Q: What is the target?

A: A LysM domain-containing protein from Cyanophyceae, or possibly one domain of it.

Q: Here is its sequence: MTAAQASSQTYTVQPGDTLFLIAQKVYGDGNRWREIYEANRGVIGSTPEQIQVGMVLVIPGLGQPNPNPSNTLNVEATFYSREETQGHPPATGVHGVTLQEALNGRGRIQCAVDPNVIPLLKEFTIILWDGRRVPASALDKGTAIIGNRIDIFVDTIQEAINLGRKPVQVIL

And here is the starting binder, a nanobody: EVKLVESGGGLVQPGGSLRLSCAASGSISSFIWMGWYRQTPGKQRDLVADILINGSTYYGDSVKGRFTISRDNTKNTVYLQMNSLKPEDTAVYYCYGYVDRDLGYWGQGTQVTVSS

Computed backbone of the complex, before any changes:
Amino acid sequence: MTAAQASSQTYTVQPGDTLFLIAQKVYGDGNRWREIYEANRGVIGSTPEQIQVGMVLVIPGLGQPNPNPSNTLNVEATFYSREETQGHPPATGVHGVTLQEALNGRGRIQCAVDPNVIPLLKEFTIILWDGRRVPASALDKGTAIIGNRIDIFVDTIQEAINLGRKPVQVIL
Amino acid sequence: EVKLVESGGGLVQPGGSLRLSCAASGSISSFIWMGWYRQTPGKQRDLVADILINGSTYYGDSVKGRFTISRDNTKNTVYLQMNSLKPEDTAVYYCYGYVDRDLGYWGQGTQVTVSS
């Protein structure tokens, strides 16, 4: 499913799609179909009904590439480590676990969030860059964690450096 | 800047009770969680109990069923009710307030001694 994989900027037309249904899938609002049409007139043609299965459509202004009825957000993930906790406070992971621990089935990942986007203490799911789904909790925040960004708790500074920055999806 | 001040420590006999208080100089609603740690000489501080902003609580295994943490947002105070005290509960007890990954506050500590 190309649109679900996407660079979050494109959608490949599937059997049974209309522009309205595509907009419902990608924006959660079928009434935004004209935005898709206007961005893709060169591919679609002179009328919206000319879409065909297999066309690759640019999805302008896309904030949610997966139109699942649950609240799905595209966010940038950064990473912070158990080893960086020498200042305040002891970030021991008492209430949540690291990414590796969660991948081993041992609890929900501790994440720092922007509380205006993801409420504190909210439990959610992360779809990682490799497609794996992991459970997470909004157990933290930070001055640099603003907007559609999360900070994922990991075991070591080297792990955080190696991961860098990653696009992920959050299912609320 | 928030200051945390513990009170209620002291000497008590085994089987006795104490109630510790931690008063904050500002609103405790800004803390994601608050809690109590304790430390004996030569050891790291160990988590005793904490309470999240939504009221959920966590207890260390050695104190479950004997200690109760609670909070009063109108007084900006967190309490630790300690029942059935044992000599091994002897320690300095520290209040802690966690604001975010970059910021938290320790109290100065209060001594609890359980001895006959």

Where does it sit?

A: Mostly on target loops. Numbering sequentially along each chain, the binder's CDR2 meets target H95 and L121, while CDR3 reaches the target's charged D140, K141 and D151. All structures and binding outcomes here are computed predictions, not measurements.

Q: Each step is compared with the best design so far, the current lead. Does D50S with N54M bind worse than the start?

A: Yes, far worse, by prediction. Binder D50 hydrogen-bonds to target H95, and N54 rests against target L121. Serine may be too short to keep that bond, but the variant has no reliable placement to check.

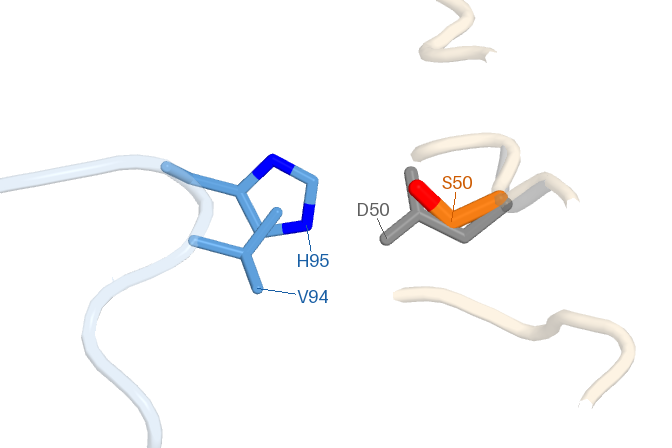
D50S overlaid on the earlier pose near V94 and H95, with the old side chain gray, the new orange and target residues blue. These views use one predicted model apiece and draw its polar contacts as dashes; the text follows the consensus of the predictions, so the two can differ.

Q: Does R101Y with L103P favour binding or disfavour it?

A: It strongly disfavours predicted binding, leaving no trustworthy pose. Binder R101 lies against target Y80 and forms a salt bridge with D151, which tyrosine cannot replace. Binder L103 only grazes target H88, though proline could distort CDR3.

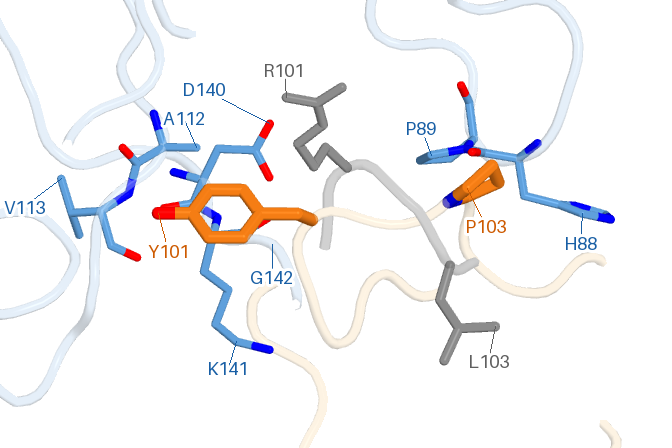
R101Y and L103P overlaid on the earlier pose, near target H88, D140 and K141.

Q: Does R101T with G104I help or hurt?

A: It is predicted to hurt badly, and the pose is uncertain. Threonine lacks the charge and reach for target D151, while isoleucine may disturb binder G104's backbone hydrogen bond to target H88.

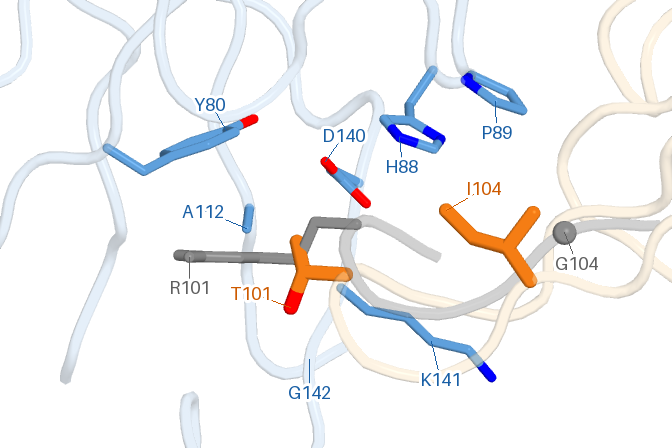
R101T and G104I near target Y80, H88 and D140.

Q: Would W33S with D102E strengthen the grip?

A: Yes, the modelled grip strengthens, and this becomes the current lead. Binder W33 leans on target H95, whereas serine just brushes A91. The longer E102 turns glancing contacts into packing against target G142 and a hydrogen bond to the T143 backbone. Binder Y37 gains target P90, and R101 lets go of target G142. Either mutation could supply the benefit.

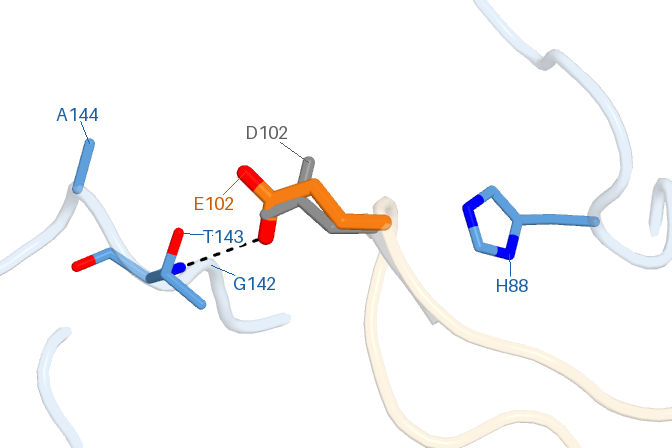
D102E near target H88, G142 and T143.

Q: What does I32T with D100Q do to the strength of the complex?

A: It weakens it greatly in the prediction, with no dependable pose. Binder I32 nestles against target L120, D140 and K141, and binder D100 also touches K141. Threonine offers less nonpolar surface, and glutamine removes a negative charge beside that lysine; either may matter.

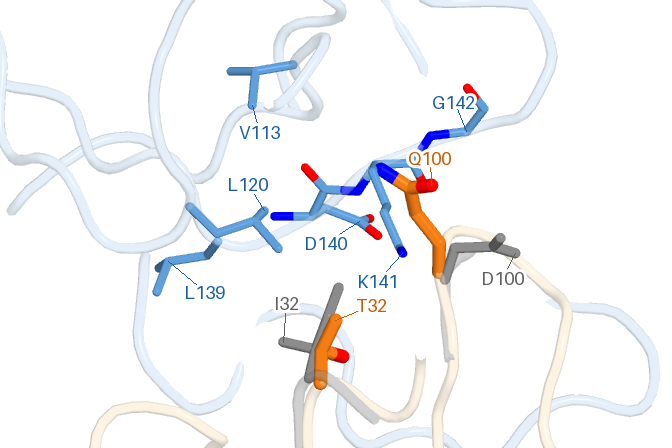
I32T and D100Q overlaid on the earlier pose, near target L120, D140 and K141.

Q: Is the S30Y, S33I variant worse at binding than the current lead?

A: Yes, it is computed to be much worse. Tyrosine loses binder S30's faint touch on target K141, yet I33 gains target H95, and binder R101 adds packing against target K141 and G142. These contacts don't explain the drop.

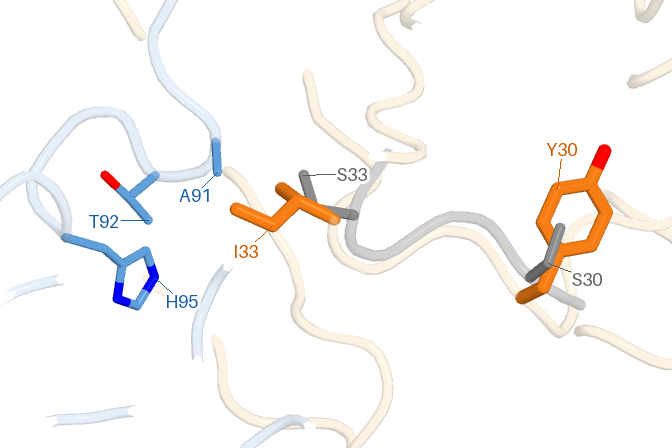
S33I and S30Y with target A91, T92 and H95.

Q: Does N54F with D100Q favour binding or disfavour it?

A: It heavily disfavours modelled binding. The original residues touch target L121 and K141 respectively, and the variant cannot be placed reliably. D100Q has now featured in both of two large losses, but never alone.

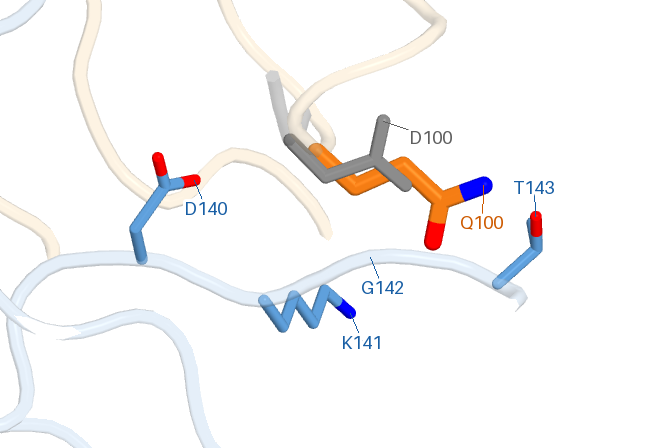
D100Q overlaid on the earlier pose, near target D140, K141 and G142.

Q: Does S56V with L103V help or hurt?

A: It hurts predicted binding. Binder S56 skims target H95, L103 has no lasting contact, and neither valine finds a partner. Binder I32 also loses target K141, which suggests an indirect effect on the loops.

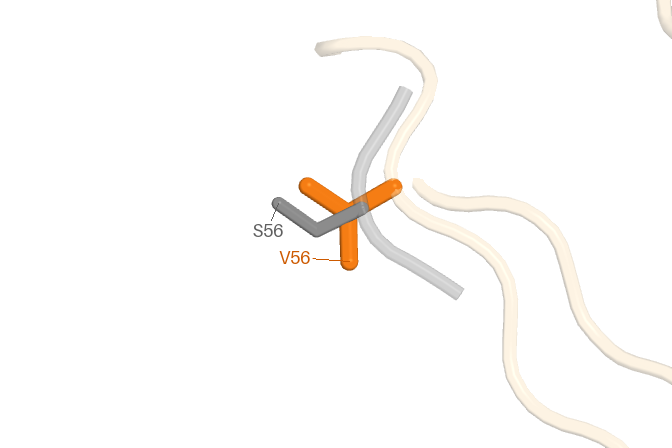
S56V, with no target residue close enough to draw.

Q: Would L52V with L103Y tighten the hold?

A: No, the expected hold weakens. Binder L52 sits against target H95, while the shorter valine meets L121 instead. Y103 only grazes target H88, and binder R101 regains target G142. Uncovering the histidine is a plausible cost.

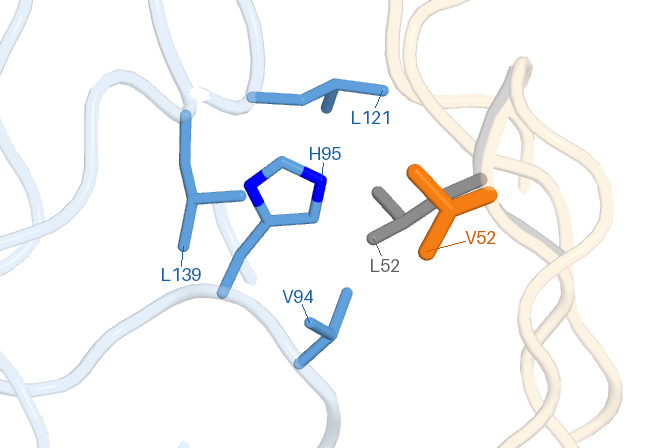
L52V near target V94, H95 and L121.

Q: What does I53R with D100N do to the complex?

A: It sharply weakens the modelled complex, and the pose shifts. Packing by binder I53 on target L121, and by D100 on target K141, gives way to faint contacts. Target H95 loses its hydrogen bond to binder D50 and its packing with L52, meeting S33 and Y98 instead. Binder I32 also loses target K141. A charge beside the nonpolar L121 may start this rearrangement.

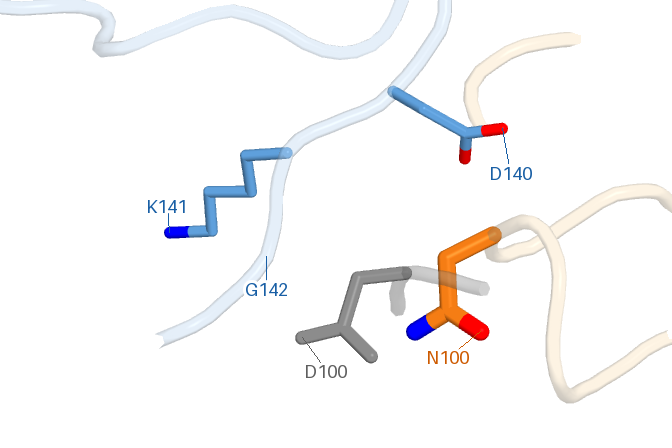
D100N near target D140, K141 and G142.

Q: Does N54R with Y96I bind worse than the current lead?

A: Yes, far worse in the prediction, with no settled pose. Binder N54 touches target L121, and Y96 skims target P89 and A91. Arginine may again suit the leucine poorly, though losing the aromatic ring could also matter.

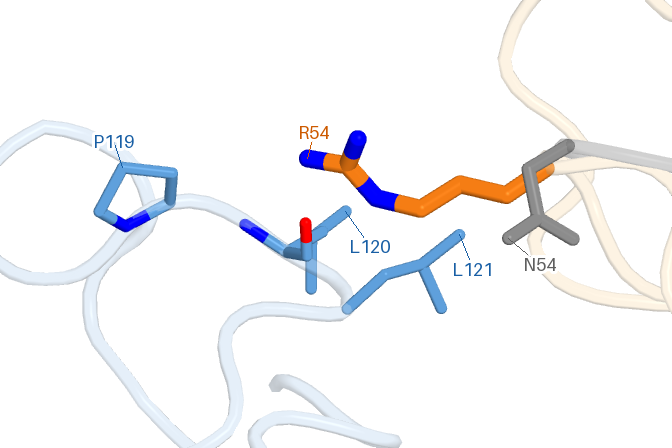
N54R overlaid on the earlier pose, near target P119, L120 and L121.

Q: Does Y58W with L103N favour binding or disfavour it?

A: It favours predicted binding, and both mutations join the current lead. Binder residue 58 rests on target V94 before and after, while 103 still has no stable partner. The broader ring may cover the valine better, or asparagine may suit an exposed position; the contacts don't distinguish these.

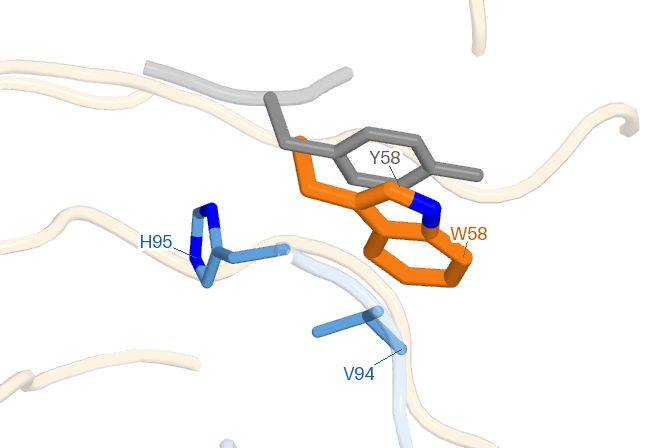
Y58W near target V94 and H95.

Q: Does I32E with S56E help or hurt?

A: It is computed to hurt severely, leaving the placement unresolved. Glutamate at binder 32 would replace nonpolar packing with a charge beside target L120 and the acidic D140, probably a poor match for both. Binder S56 has only a light touch on target H95 to lose.

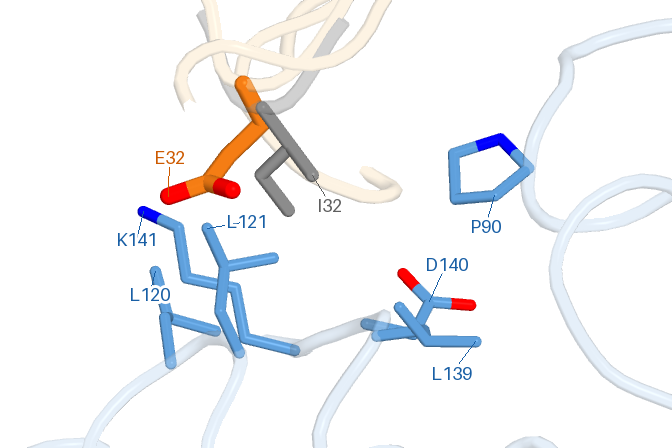
I32E overlaid on the earlier pose, near target L120, L139 and D140.

Q: Would S33E with G104D strengthen the grip?

A: No, the predicted grip is much weaker, and no credible pose emerges. Neither original residue holds the target steadily in the current lead, so lost contacts don't explain it. New acids may be costly to bury near the target's proline-bearing loop.

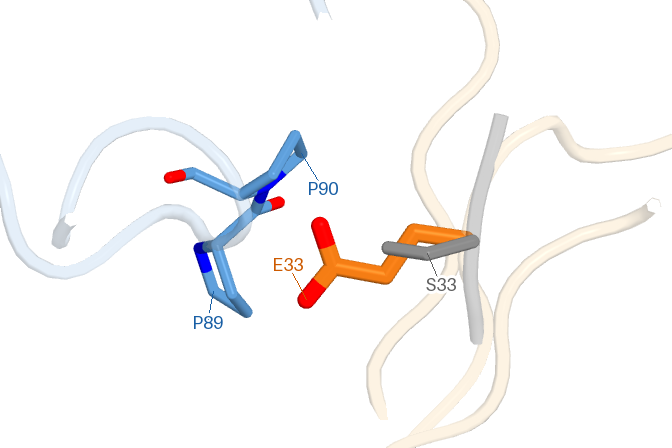
S33E overlaid on the earlier pose, near target P89 and P90.

Q: What do Y98K, D100N and R101K together do to the complex?

A: They strengthen it in the model, and all are carried forward. Binder Y98 touches target P89 and hydrogen-bonds to D140; lysine makes that bond a salt bridge, hydrogen-bonds to T92 and lies against P90. Binder K101 keeps arginine's links to target Y80, D151 and the K141 backbone, adding packing against A112, G142 and I145. Its slimmer tip may fit better there.

Binder N100 still touches target K141, so an acid seems unnecessary at 100. Binder Y37 also gains a hydrogen bond to the target A91 backbone, and E102 packs against target G142. No single mutation can take the credit.

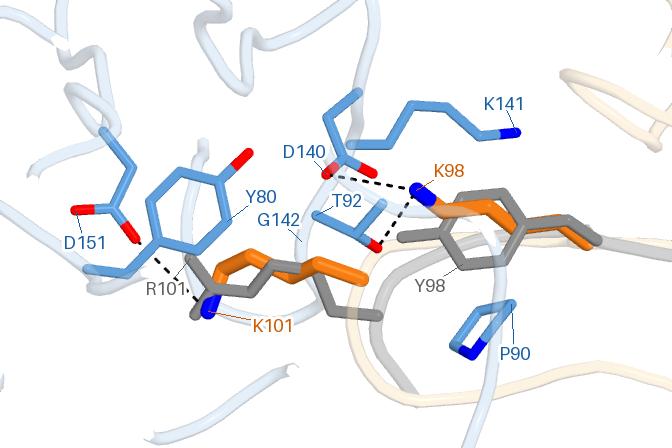
R101K and Y98K near target Y80, T92, D140 and D151.

Q: Is the L52H, W58S, N100K variant worse at binding?

A: Yes, it is predicted to be far worse, with no reliable pose. Binder L52 and W58 cover target H95 and V94, and the replacements are more polar. Lysine at 100 would also face the like charge of target K141. Any of these could contribute.

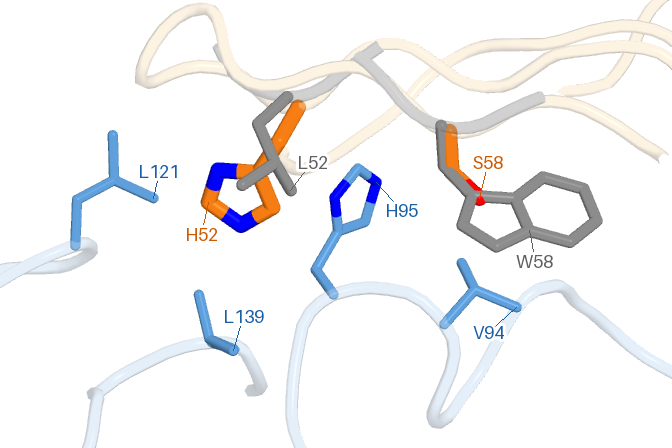
L52H and W58S overlaid on the earlier pose, near target V94, H95 and L121.

Q: Does N54G with G104N favour binding or disfavour it?

A: It favours computed binding and becomes the current lead. Glycine at 54 keeps only a trace of contact with target L121, but N104 settles against target P89 and P90, where glycine had no steady hold. Binder Y96, K98 and W106 gain packing on target A91, P89 and P90 respectively, while Y37 loses its hydrogen bond. Better coverage of the prolines may outweigh the losses, though the mutations aren't separated.

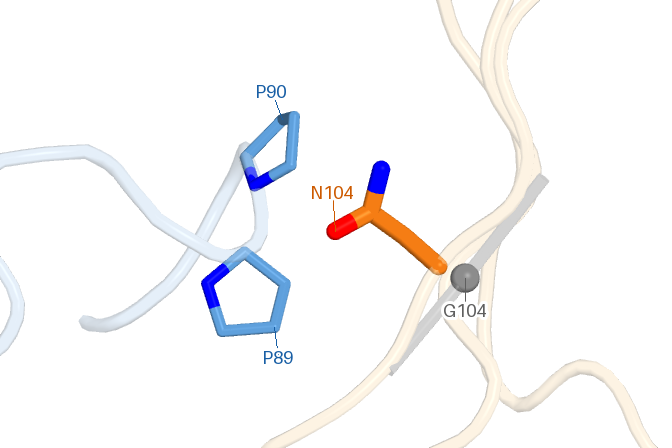
G104N near target P89 and P90.

Q: Which design is best overall?

A: That one, carrying W33S, N54G, Y58W, Y98K, D100N, R101K, D102E, L103N and G104N. It is predicted to bind far better than the start, with a confidently modelled interface.

Its sequence is: EVKLVESGGGLVQPGGSLRLSCAASGSISSFISMGWYRQTPGKQRDLVADILIGGSTWYGDSVKGRFTISRDNTKNTVYLQMNSLKPEDTAVYYCYGKVNKENNYWGQGTQVTVSS

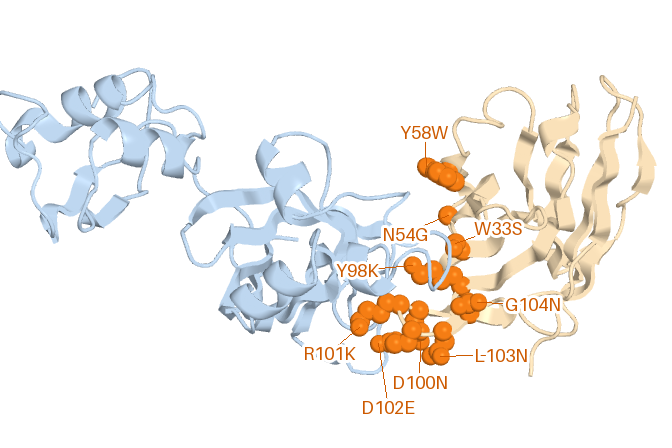
The whole final complex, with the target pale blue, the binder pale orange and side chains that differ from the start as orange spheres.

Q: What does this target want from a binder?

A: The predictions favour long, positive side chains at binder 98 and 101, paired with target D140 and D151. Nearby, they favour glutamate at 102 to reach the target T143 backbone, and neutral asparagine at 104, which joins binder Y37, Y96 and W106 around target P90. Nonpolar binder residues carry much of the rest: I32 against target D140 and K141, L52 on H95, I53 on L121 and W58 on V94, with binder D50 hydrogen-bonding to H95.

They disfavour designs with polar or acidic residues at binder 32, arginine beside target L121, no positive charge at 101, or weakened contact with target V94 and H95. Because the mutations come in groups, each positional preference remains an inference.